The target was UPF0102 protein SAMN05216578_11261, from Gammaproteobacteria.

Target sequence: MVSGRRTLRQISGDQAERHAEQLLLGAGMRLLARNYRCKQGELDLVMRDADTVVFVEVRYRRRDLWGDAAETVDWRKQKRVIAAAHHYLLTHPHLANQPCRFDVIAAIGDPADPASYRWLREAFTC

Starting antibody Fv, with each chain numbered sequentially: VH: EVQLVQSGAEVKKPGASVKVSCKASGYTSTNYVMHWVRQAPGQGLEWIGYITSDDGVTTYRRKFQGRVTMTADTSTSTVYMELSSLRSEDTAVYYCARLDVDSDSTSGLYYWGQGTLVTVSS VL: DVQVTQSPSSLSASVGDRVTITCRSSQSLQYFRIFNKLSWYLHKPGKAPQLLIYEASNRASGVPDRFSGSGSGTDFTLTISSLQPEDFATYYCQQYLGDLYTFGQGTKVEIK

A model of the two together, with the target as the first chain:
Amino acid sequence: MVSGRRTLRQISGDQAERHAEQLLLGAGMRLLARNYRCKQGELDLVMRDADTVVFVEVRYRRRDLWGDAAETVDWRKQKRVIAAAHHYLLTHPHLANQPCRFDVIAAIGDPADPASYRWLREAFTC
Amino acid sequence: EVQLVQSGAEVKKPGASVKVSCKASGYTSTNYVMHWVRQAPGQGLEWIGYITSDDGVTTYRRKFQGRVTMTADTSTSTVYMELSSLRSEDTAVYYCARLDVDSDSTSGLYYWGQGTLVTVSS
Amino acid sequence: DVQVTQSPSSLSASVGDRVTITCRSSQSLQYFRIFNKLSWYLHKPGKAPQLLIYEASNRASGVPDRFSGSGSGTDFTLTISSLQPEDFATYYCQQYLGDLYTFGQGTKVEIK
């Protein structure tokens, strides 16, 4: 029972990822991978924006966090995202010559509300 | 444990083609990249190219472009490298090799086949 | 195309010696600012190459700790702290930036 059931936080996070994916698709991007996992870390979304490979971190935060900025990225999570992106490119080496960037989609408050989302293009490098 | 087993030695005449196979076992991921490397007698290691298992994308070193073709059969976990229009300087031991992407985050070519000697002589 | 050049091309050494081999790249091998896309291999006649070092400084699984790698950007070094009888071989650096890979010319380590 416990192994097959998600927490309320996991359900909200999954919803935020789905909404973020739809936002990016609506902007003309193409999905390459969803929830890519490796031993070193994970990627929420991998997208293609023309020739650019875009590694997307989706963050969900409740509205009650004061001073919570959509630009704030946990440096430990950032290290794992960079490591997972490196792993993704090792297994897709034909993409390694393409431009790439790291974007953040921040959902603050209600993950079902489109107005809760901010898209931070090129939120970090390396 | 992952093992890469290659097809046996080949003797060919100039102008012929050779097709070397590399079969993987003990690997749980279906998403892998297989590289090919050769060493001619008295020479260093020479990278030939790679093939990706999931979408069949290939990249070849320019000197082999037009003479080499790599294919993958995911149902048998086997990759093939075919080299055409053989010349005497193509005499070499040919290796398949791949990354250990499932453990330790190793980014170098960790797994190697035993090598296949291809001899090109008239 | 990225070129890598090893030095020296050969050397003679005795068991117990400290051995240093260098590899220089025609352009920086740094990727995502923290990954140096250079590896080192050991190769003996009749055997498959063996990965020693990846990402410039990480020892591959099963590699003895007498092998170490260092360097970044364009200049890299493989060090064997105390040469053993099984270490007489040819050593190769290899760049893997992007999707076109290149081996160095090799460095033959011979018994004195």
């Amino acid at each position: 029972m416990v192994s097959g059931r998600r927490t309320l936080r996991q359900i909200s996070g999954d919803q935020a990822e789905r909404h973020a994916e739809q936002l990016l698709l609506g902007a003309g991007m193409r999905l390459l991978a969803r929830n890519y996992r490796c031993k070193q870390g994970e990627l929420d979304l991998v997208m293609r924006d023309a020739d650019t490979v875009v590694f997307v971190e989706v963050r969900y935060r409740r509205r009650d966090l004061w001073g919570d900025a959509a630009e704030t990225v946990d440096w430990r999570k950032q290290k794992r995202v960079i490591a997972a992106a490196h792993h993704y490119l090792l297994t897709h080496p034909h993409l390694a010559n393409q431009p790439c960037r790291f974007d953040v989609i921040a959902a603050i408050g209600d993950p079902a509300d489109p107005a809760s989302y901010r898209w931070l293009r090129e939120a970090f490098t390396c | 444990e992952v093992q890469l087993v290659q097809s046996g030695a080949e003797v060919k005449k100039p102008g012929a083609s050779v097709k070397v196979s590399c079969k993987a076992s003990g690997y749980t991921s279906t998403n892998y990249v297989m590289h090919w490397v050769r060493q001619a007698p008295g020479q260093g290691l020479e990278w030939i190219g790679y093939i990706t298992s999931d979408d069949g994308v290939t990249t070849y070193r320019r000197k082999f472009q037009g003479r080499v073709t790599m294919t993958a059969d995911t149902s048998t976990s086997t990759v093939y490298m075919e080299l055409s229009s053989l010349r005497s300087e193509d005499t070499a031991v040919y290796y398949c090799a791949r990354l250990d992407v499932d453990s330790d985050s190793t980014s170098g070519l960790y797994y190697w086949g035993q090598g296949t000697l291809v001899t090109v002589s008239s | 195309d990225v070129q890598v050049t090893q030095s020296p091309s050969s050397l003679s050494a005795s068991v117990g010696d400290r051995v240093t081999i260098t590899c220089r790249s025609s352009q920086s091998l740094q990727y995502f600012r923290i990954f140096n896309k250079l590896s080192w291999y050991l190769h003996k006649p009749g055997k498959a190459p063996q990965l020693l070092i990846y990402e410039a400084s990480n020892r591959a699984s099963g590699v003895p700790d007498r092998f170490s790698g260092s360097g970044s950007g364009t200049d890299f070094t493989l060090t064997i702290s105390s040469l053993q009888p099984e270490d007489f071989a040819t050593y190769y650096c290899q760049q893997y930036l992007g999707d076109l890979y290149t081996f160095g010319q090799g460095t033959k380590v011979e018994i004195k």

All structures and binding effects here were computed, and would need experiments to confirm them.

The first mutant put threonine in place of heavy Ser105, which rested against target Gln40 from CDR-H3, and serine in place of light Gly98, which grazed target Ala96 and Asn97 from CDR-L3. The modelled interaction got far weaker, and both edits were dropped. No reliable bound structure emerged. Either added bulk or lost glycine flexibility may have disturbed a loop, but neither edit could be singled out.

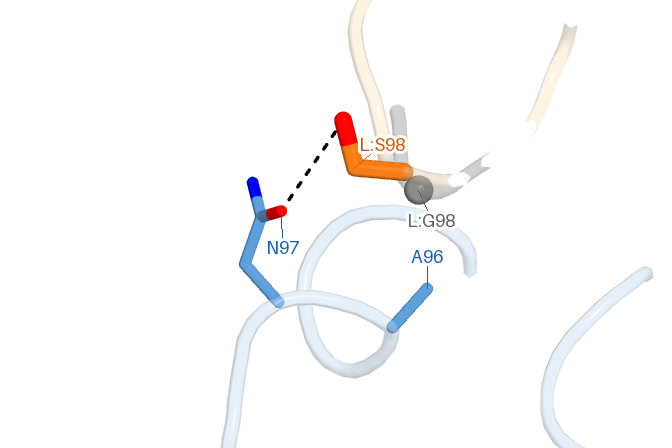
Serine (orange, new) in place of light Gly98 (gray, old), with target Ala96 and Asn97 (blue). Throughout, dashed lines are the polar contacts of just the one model drawn; only those that persist from model to model count as bonds in the text.

Next came isoleucine in place of light Leu100, a CDR-L3 residue with no consistent target contact. Predicted binding was essentially unchanged, so the starting design remained the running best. Isoleucine also stayed clear of the target, which probably made the exchange of similar hydrophobic side chains harmless.

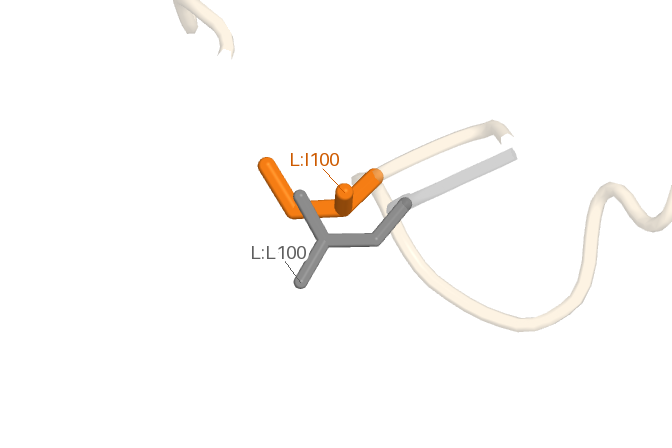
Isoleucine in place of light Leu100, with no target residue near enough to draw.

Threonine was tried in place of heavy Val57, which leaned on target His94 from CDR-H2. The edit was expected neither to help nor to hurt, and was not kept. Threonine touched the same histidine, plausibly because it shares valine's branched shape despite being more polar.

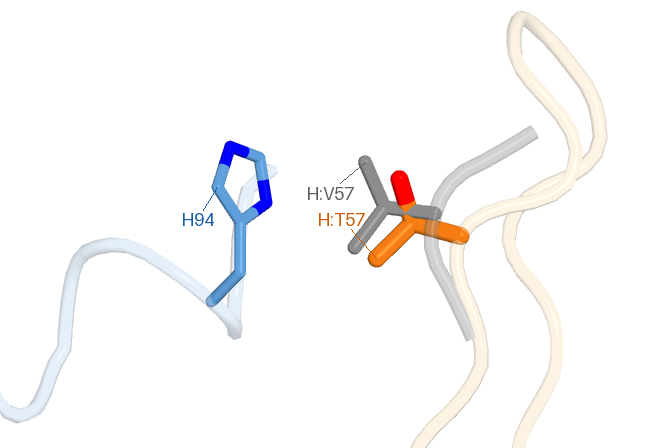
Threonine in place of heavy Val57, beside target His94.

Another CDR-H2 mutant had tryptophan in place of heavy Tyr50, which lay against target Pro93 and hydrogen-bonded to the backbone of target His94. This was expected to hurt greatly, and tyrosine stayed. The antibody could not be placed with confidence. Tryptophan is larger and lacks the hydroxyl, so it likely could not reproduce the fit or the bond.

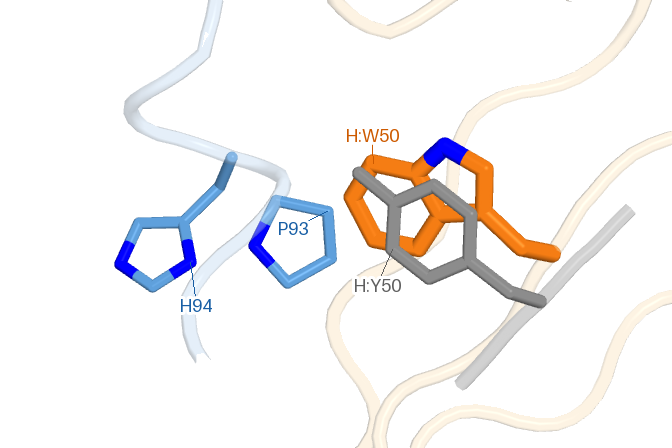
Tryptophan in place of heavy Tyr50, with target Pro93 and His94.

In CDR-L1, leucine went in place of light Tyr31, which pressed against His86 and Leu89 on a target helix. The modelled interaction got stronger, and this mutant became the running best. Leucine only brushed those residues, so added contact did not explain the gain. Perhaps the smaller side chain let its neighbours settle more comfortably.

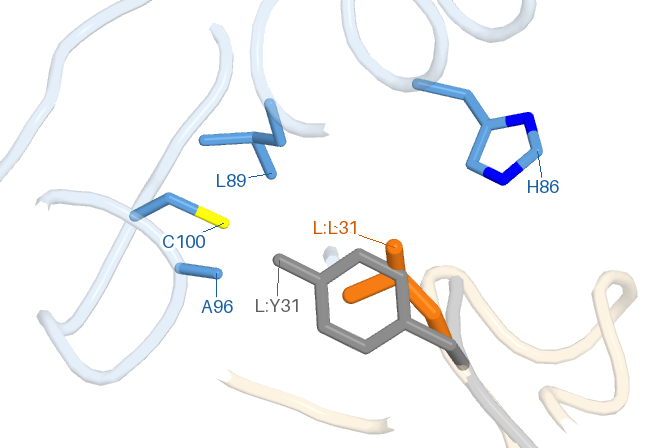
Leucine in place of light Tyr31, with target His86, Leu89, Ala96 and Cys100.

Glutamine in place of heavy Ser103 altered a CDR-H3 position that skimmed target Lys39. The modelled interaction held about level, and serine was retained. Glutamine made the same faint contact, suggesting that its longer polar side chain found no useful partner.

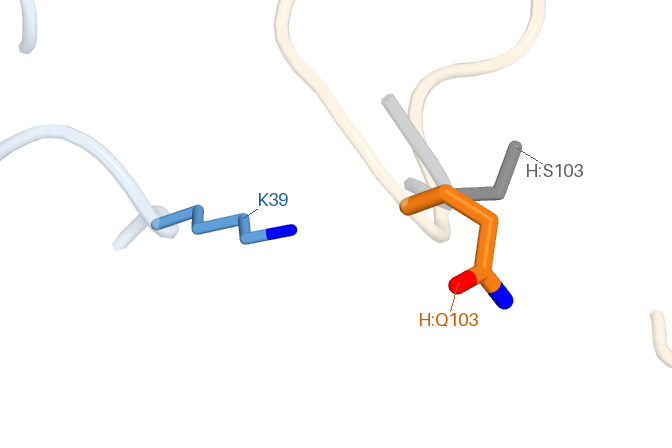
Glutamine in place of heavy Ser103, near target Lys39.

The following mutant carried tyrosine in place of light Asp99 in CDR-L3. The aspartate sat against target Pro93 and Asn97, hydrogen-bonding to the latter through both backbone and side chain. A far weaker modelled interaction ruled the edit out. There was no dependable structure to inspect, but a bulky ring probably could not replace a short hydrogen-bond acceptor beside the asparagine's amide.

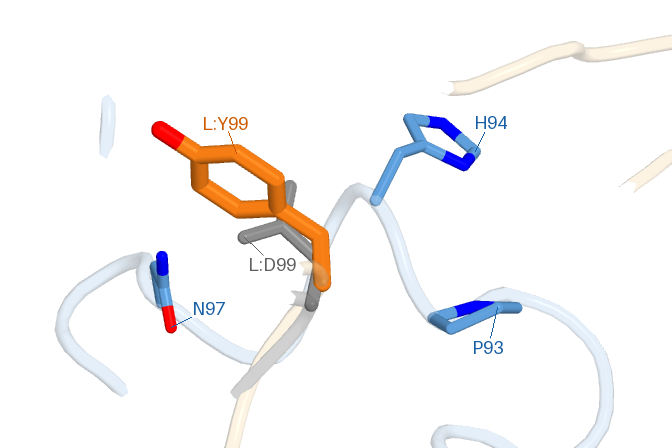
Tyrosine in place of light Asp99, with target Pro93, His94 and Asn97.

Isoleucine was then placed at both heavy Val101 in CDR-H3 and light Arg33 in CDR-L1. The valine touched target Thr91 and hydrogen-bonded through its own backbone to target His87, while the arginine just reached target Thr125 and Cys126. Together the edits were expected to hurt, and were discarded. Heavy Ile101 rested on His87 without the bond or the Thr91 contact, and light Ile33 made no lasting contact. Either set of losses could have been responsible.

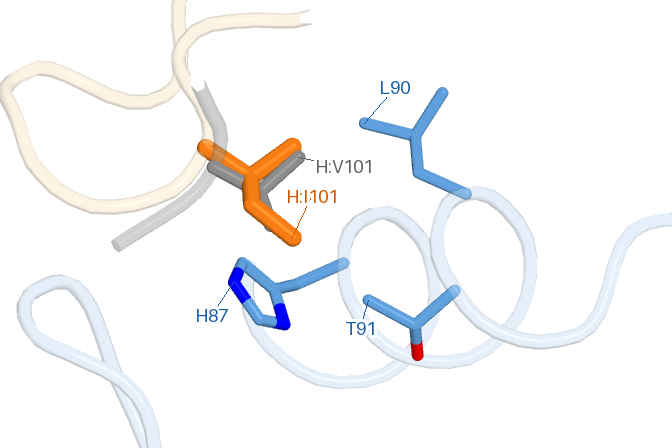
Isoleucine in place of heavy Val101, with target His87, Leu90 and Thr91.

Aspartate in place of heavy Ser103 revisited the glancing contact with target Lys39. Predicted binding hardly moved, and the running best stood. Despite its opposite charge, aspartate also only grazed the lysine. Together with the glutamine result, this suggested that the side chain here mattered little.

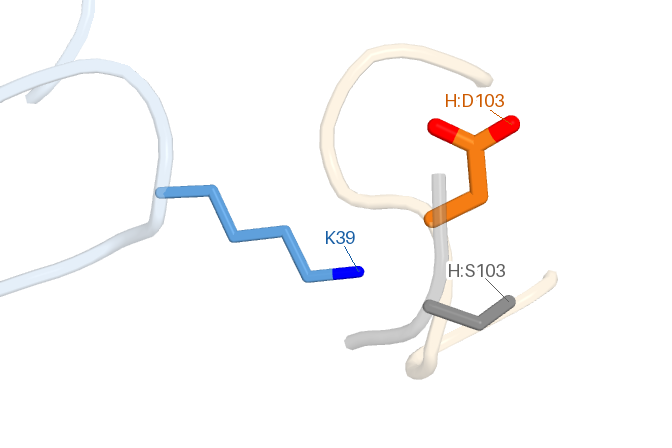
Aspartate in place of heavy Ser103, near target Lys39.

One mutant combined tryptophan in place of heavy Leu99, a CDR-H3 contact for target Leu90, with isoleucine in place of light Asp99, the partner of target Pro93 and Asn97. The modelled interaction got much weaker, so neither was kept. Tryptophan still met Leu90, while isoleucine touched target His94 and Asn97 without hydrogen bonds. Heavy Val101 also lost its bond to target His87. Given the earlier tyrosine result, removing the aspartate was a likely cause, although tryptophan's bulk may have contributed.

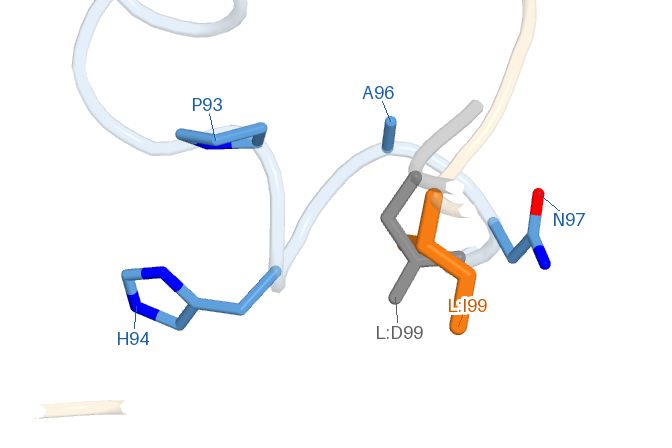
Isoleucine in place of light Asp99, with target Pro93, His94, Ala96 and Asn97.

Lysine in place of heavy Asp54 reversed a charge in CDR-H2, at a position without persistent target contact. The edit was expected to help, and joined light Leu31 in the running best. Lysine made no stable contact either, leaving the gain unexplained, though a longer-range electrostatic effect was possible.

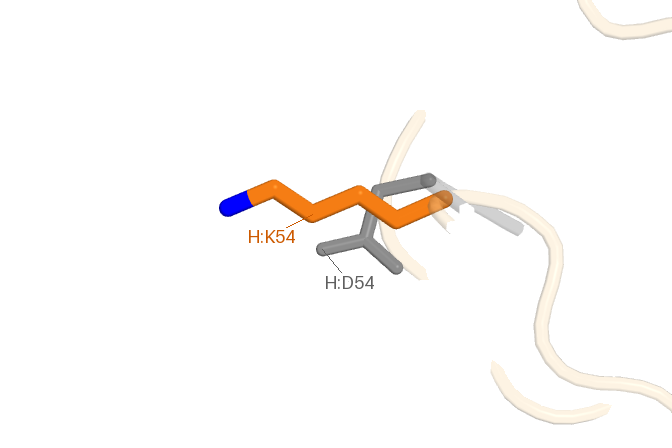
Lysine in place of heavy Asp54, with no target residue near enough to draw.

CDR-L1 next received arginine in place of light Phe32 and tryptophan in place of light Lys37. The phenylalanine nestled among target Ile82, Ala85, His86, Leu89, Cys100, Phe102 and Cys126, and the lysine hydrogen-bonded to His86. The pair was expected to hurt badly and was rejected.

The antibody shifted, leaving arginine against target Pro99. Tryptophan met target His86, Leu89, Leu90 and Ala96, hydrogen-bonding to the alanine's backbone. Light Arg33 gained a bond to target Asn97 and light Ile34 reached target Cys100, but light Asp99 lost its bonds to Asn97 and heavy Val57 left target His94. A charged side chain probably suited phenylalanine's largely hydrophobic pocket poorly, although neither edit was tested alone.

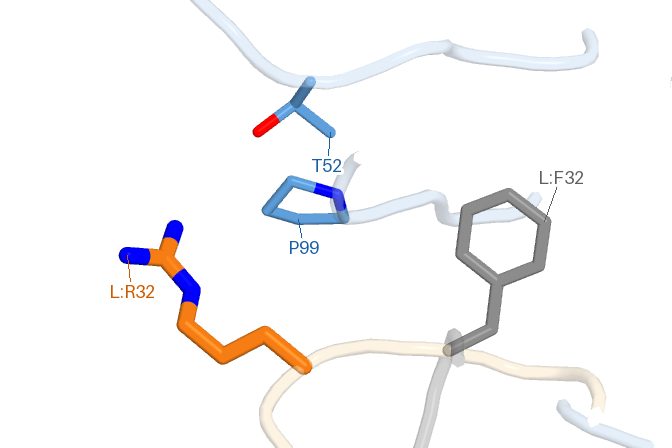
Arginine in place of light Phe32, with the old binder laid onto the new pose and target Thr52 and Pro99 drawn.

Glutamate in place of heavy Val101, which touched target Thr91, was paired with glycine in place of light Lys37, which bonded to target His86. The modelled interaction got weaker, and the running best was unchanged. Glutamate kept the Thr91 contact, but glycine lost hold of the target. Light Glu55 now touched and hydrogen-bonded to His86, and light Ile34 met target Ile82. These gains apparently did not offset the missing lysine, the new charge beside the helix, or both.

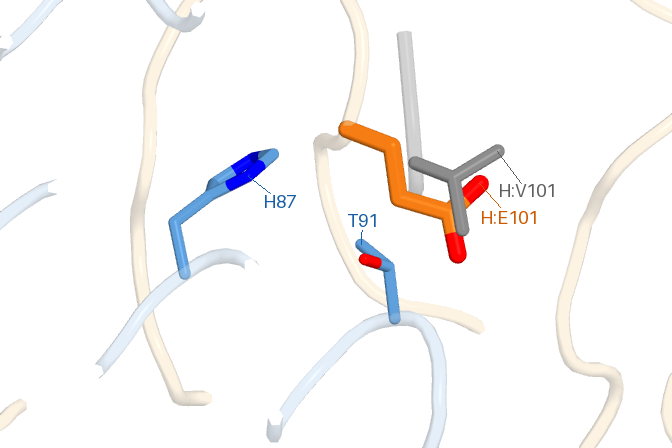
Glutamate in place of heavy Val101, with target His87 and Thr91.

Histidine in place of heavy Asn31, which had no regular target contact from CDR-H1, came with serine in place of light Arg33, which brushed target Thr125. Little difference in binding was predicted, and neither was adopted. Neither new residue engaged the target steadily, suggesting that both positions were peripheral.

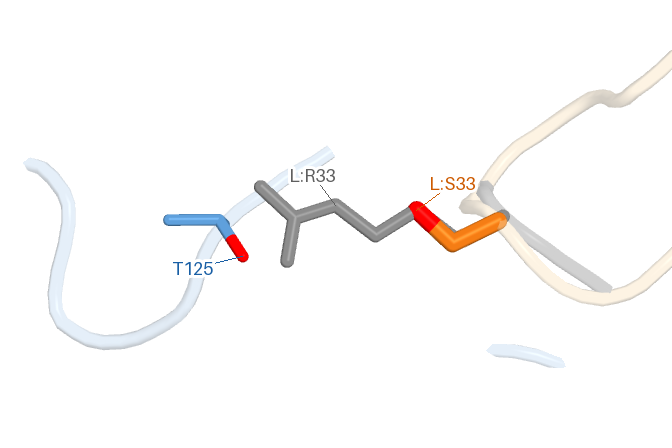
Serine in place of light Arg33, near target Thr125.

Glycine went in place of both heavy Val57, which lay against target His94, and heavy Ser105, which by then only skimmed target Gln40. The modelled interaction got stronger, and both edits were carried forward. Heavy Gly57 gave up the histidine contact, while heavy Gly105 still grazed Gln40. Greater backbone freedom may have helped the loops settle, but these contacts did not explain the gain, and neither edit could be credited alone.

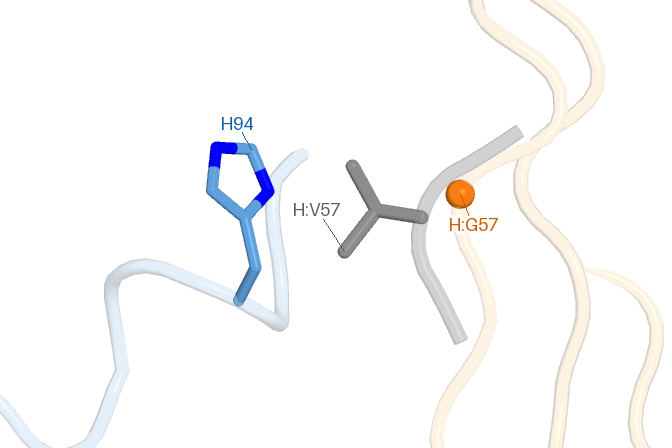
Glycine in place of heavy Val57, near target His94.

That mutant was the overall best, carrying light Leu31 and heavy Lys54, Gly57 and Gly105. Its modelled interaction was far stronger than the starting design's, with moderate confidence in the predicted interface.

Final sequence: VH: EVQLVQSGAEVKKPGASVKVSCKASGYTSTNYVMHWVRQAPGQGLEWIGYITSKDGGTTYRRKFQGRVTMTADTSTSTVYMELSSLRSEDTAVYYCARLDVDSDGTSGLYYWGQGTLVTVSS VL: DVQVTQSPSSLSASVGDRVTITCRSSQSLQLFRIFNKLSWYLHKPGKAPQLLIYEASNRASGVPDRFSGSGSGTDFTLTISSLQPEDFATYYCQQYLGDLYTFGQGTKVEIK

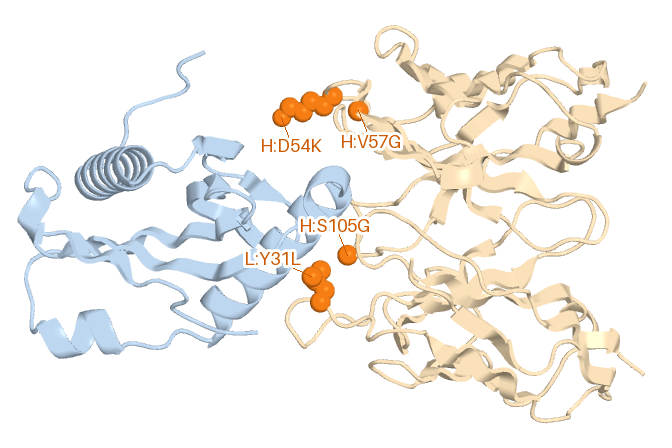
The final complex, with the target pale blue, the binder pale orange and the changed side chains as orange spheres.

Overall, the predictions favored a binder that covered the target's helical surface from Ile82 to Ala96 with hydrophobic contacts and well-placed hydrogen bonds. On the light chain, that meant aromatic Phe32 in the hydrophobic pocket, Phe35 against target Ile82 and His86, Lys37 bonding to His86, and short, polar Asp99 bonding to target Asn97. On the heavy chain, Tyr50 supplied a ring and a hydroxyl for target Pro93 and His94, while the modestly sized hydrophobic Val33, Leu99 and Val101 covered target Leu90, Thr91 and Pro93. The final CDR-H3 backbone also bonded to target Lys39, Gln40 and His87. Light Phe35 and heavy Val33 were never varied, so their roles rested on structure alone.

Around this core, the predictions favored leucine at light 31, lysine at heavy 54 and the glycine pair at heavy 57 and 105. They most clearly disfavored bulkier replacements for heavy Tyr50 and light Asp99. On the less direct evidence of paired edits, they also argued against putting a charge in the hydrophobic pocket or replacing light Lys37 or heavy Val101.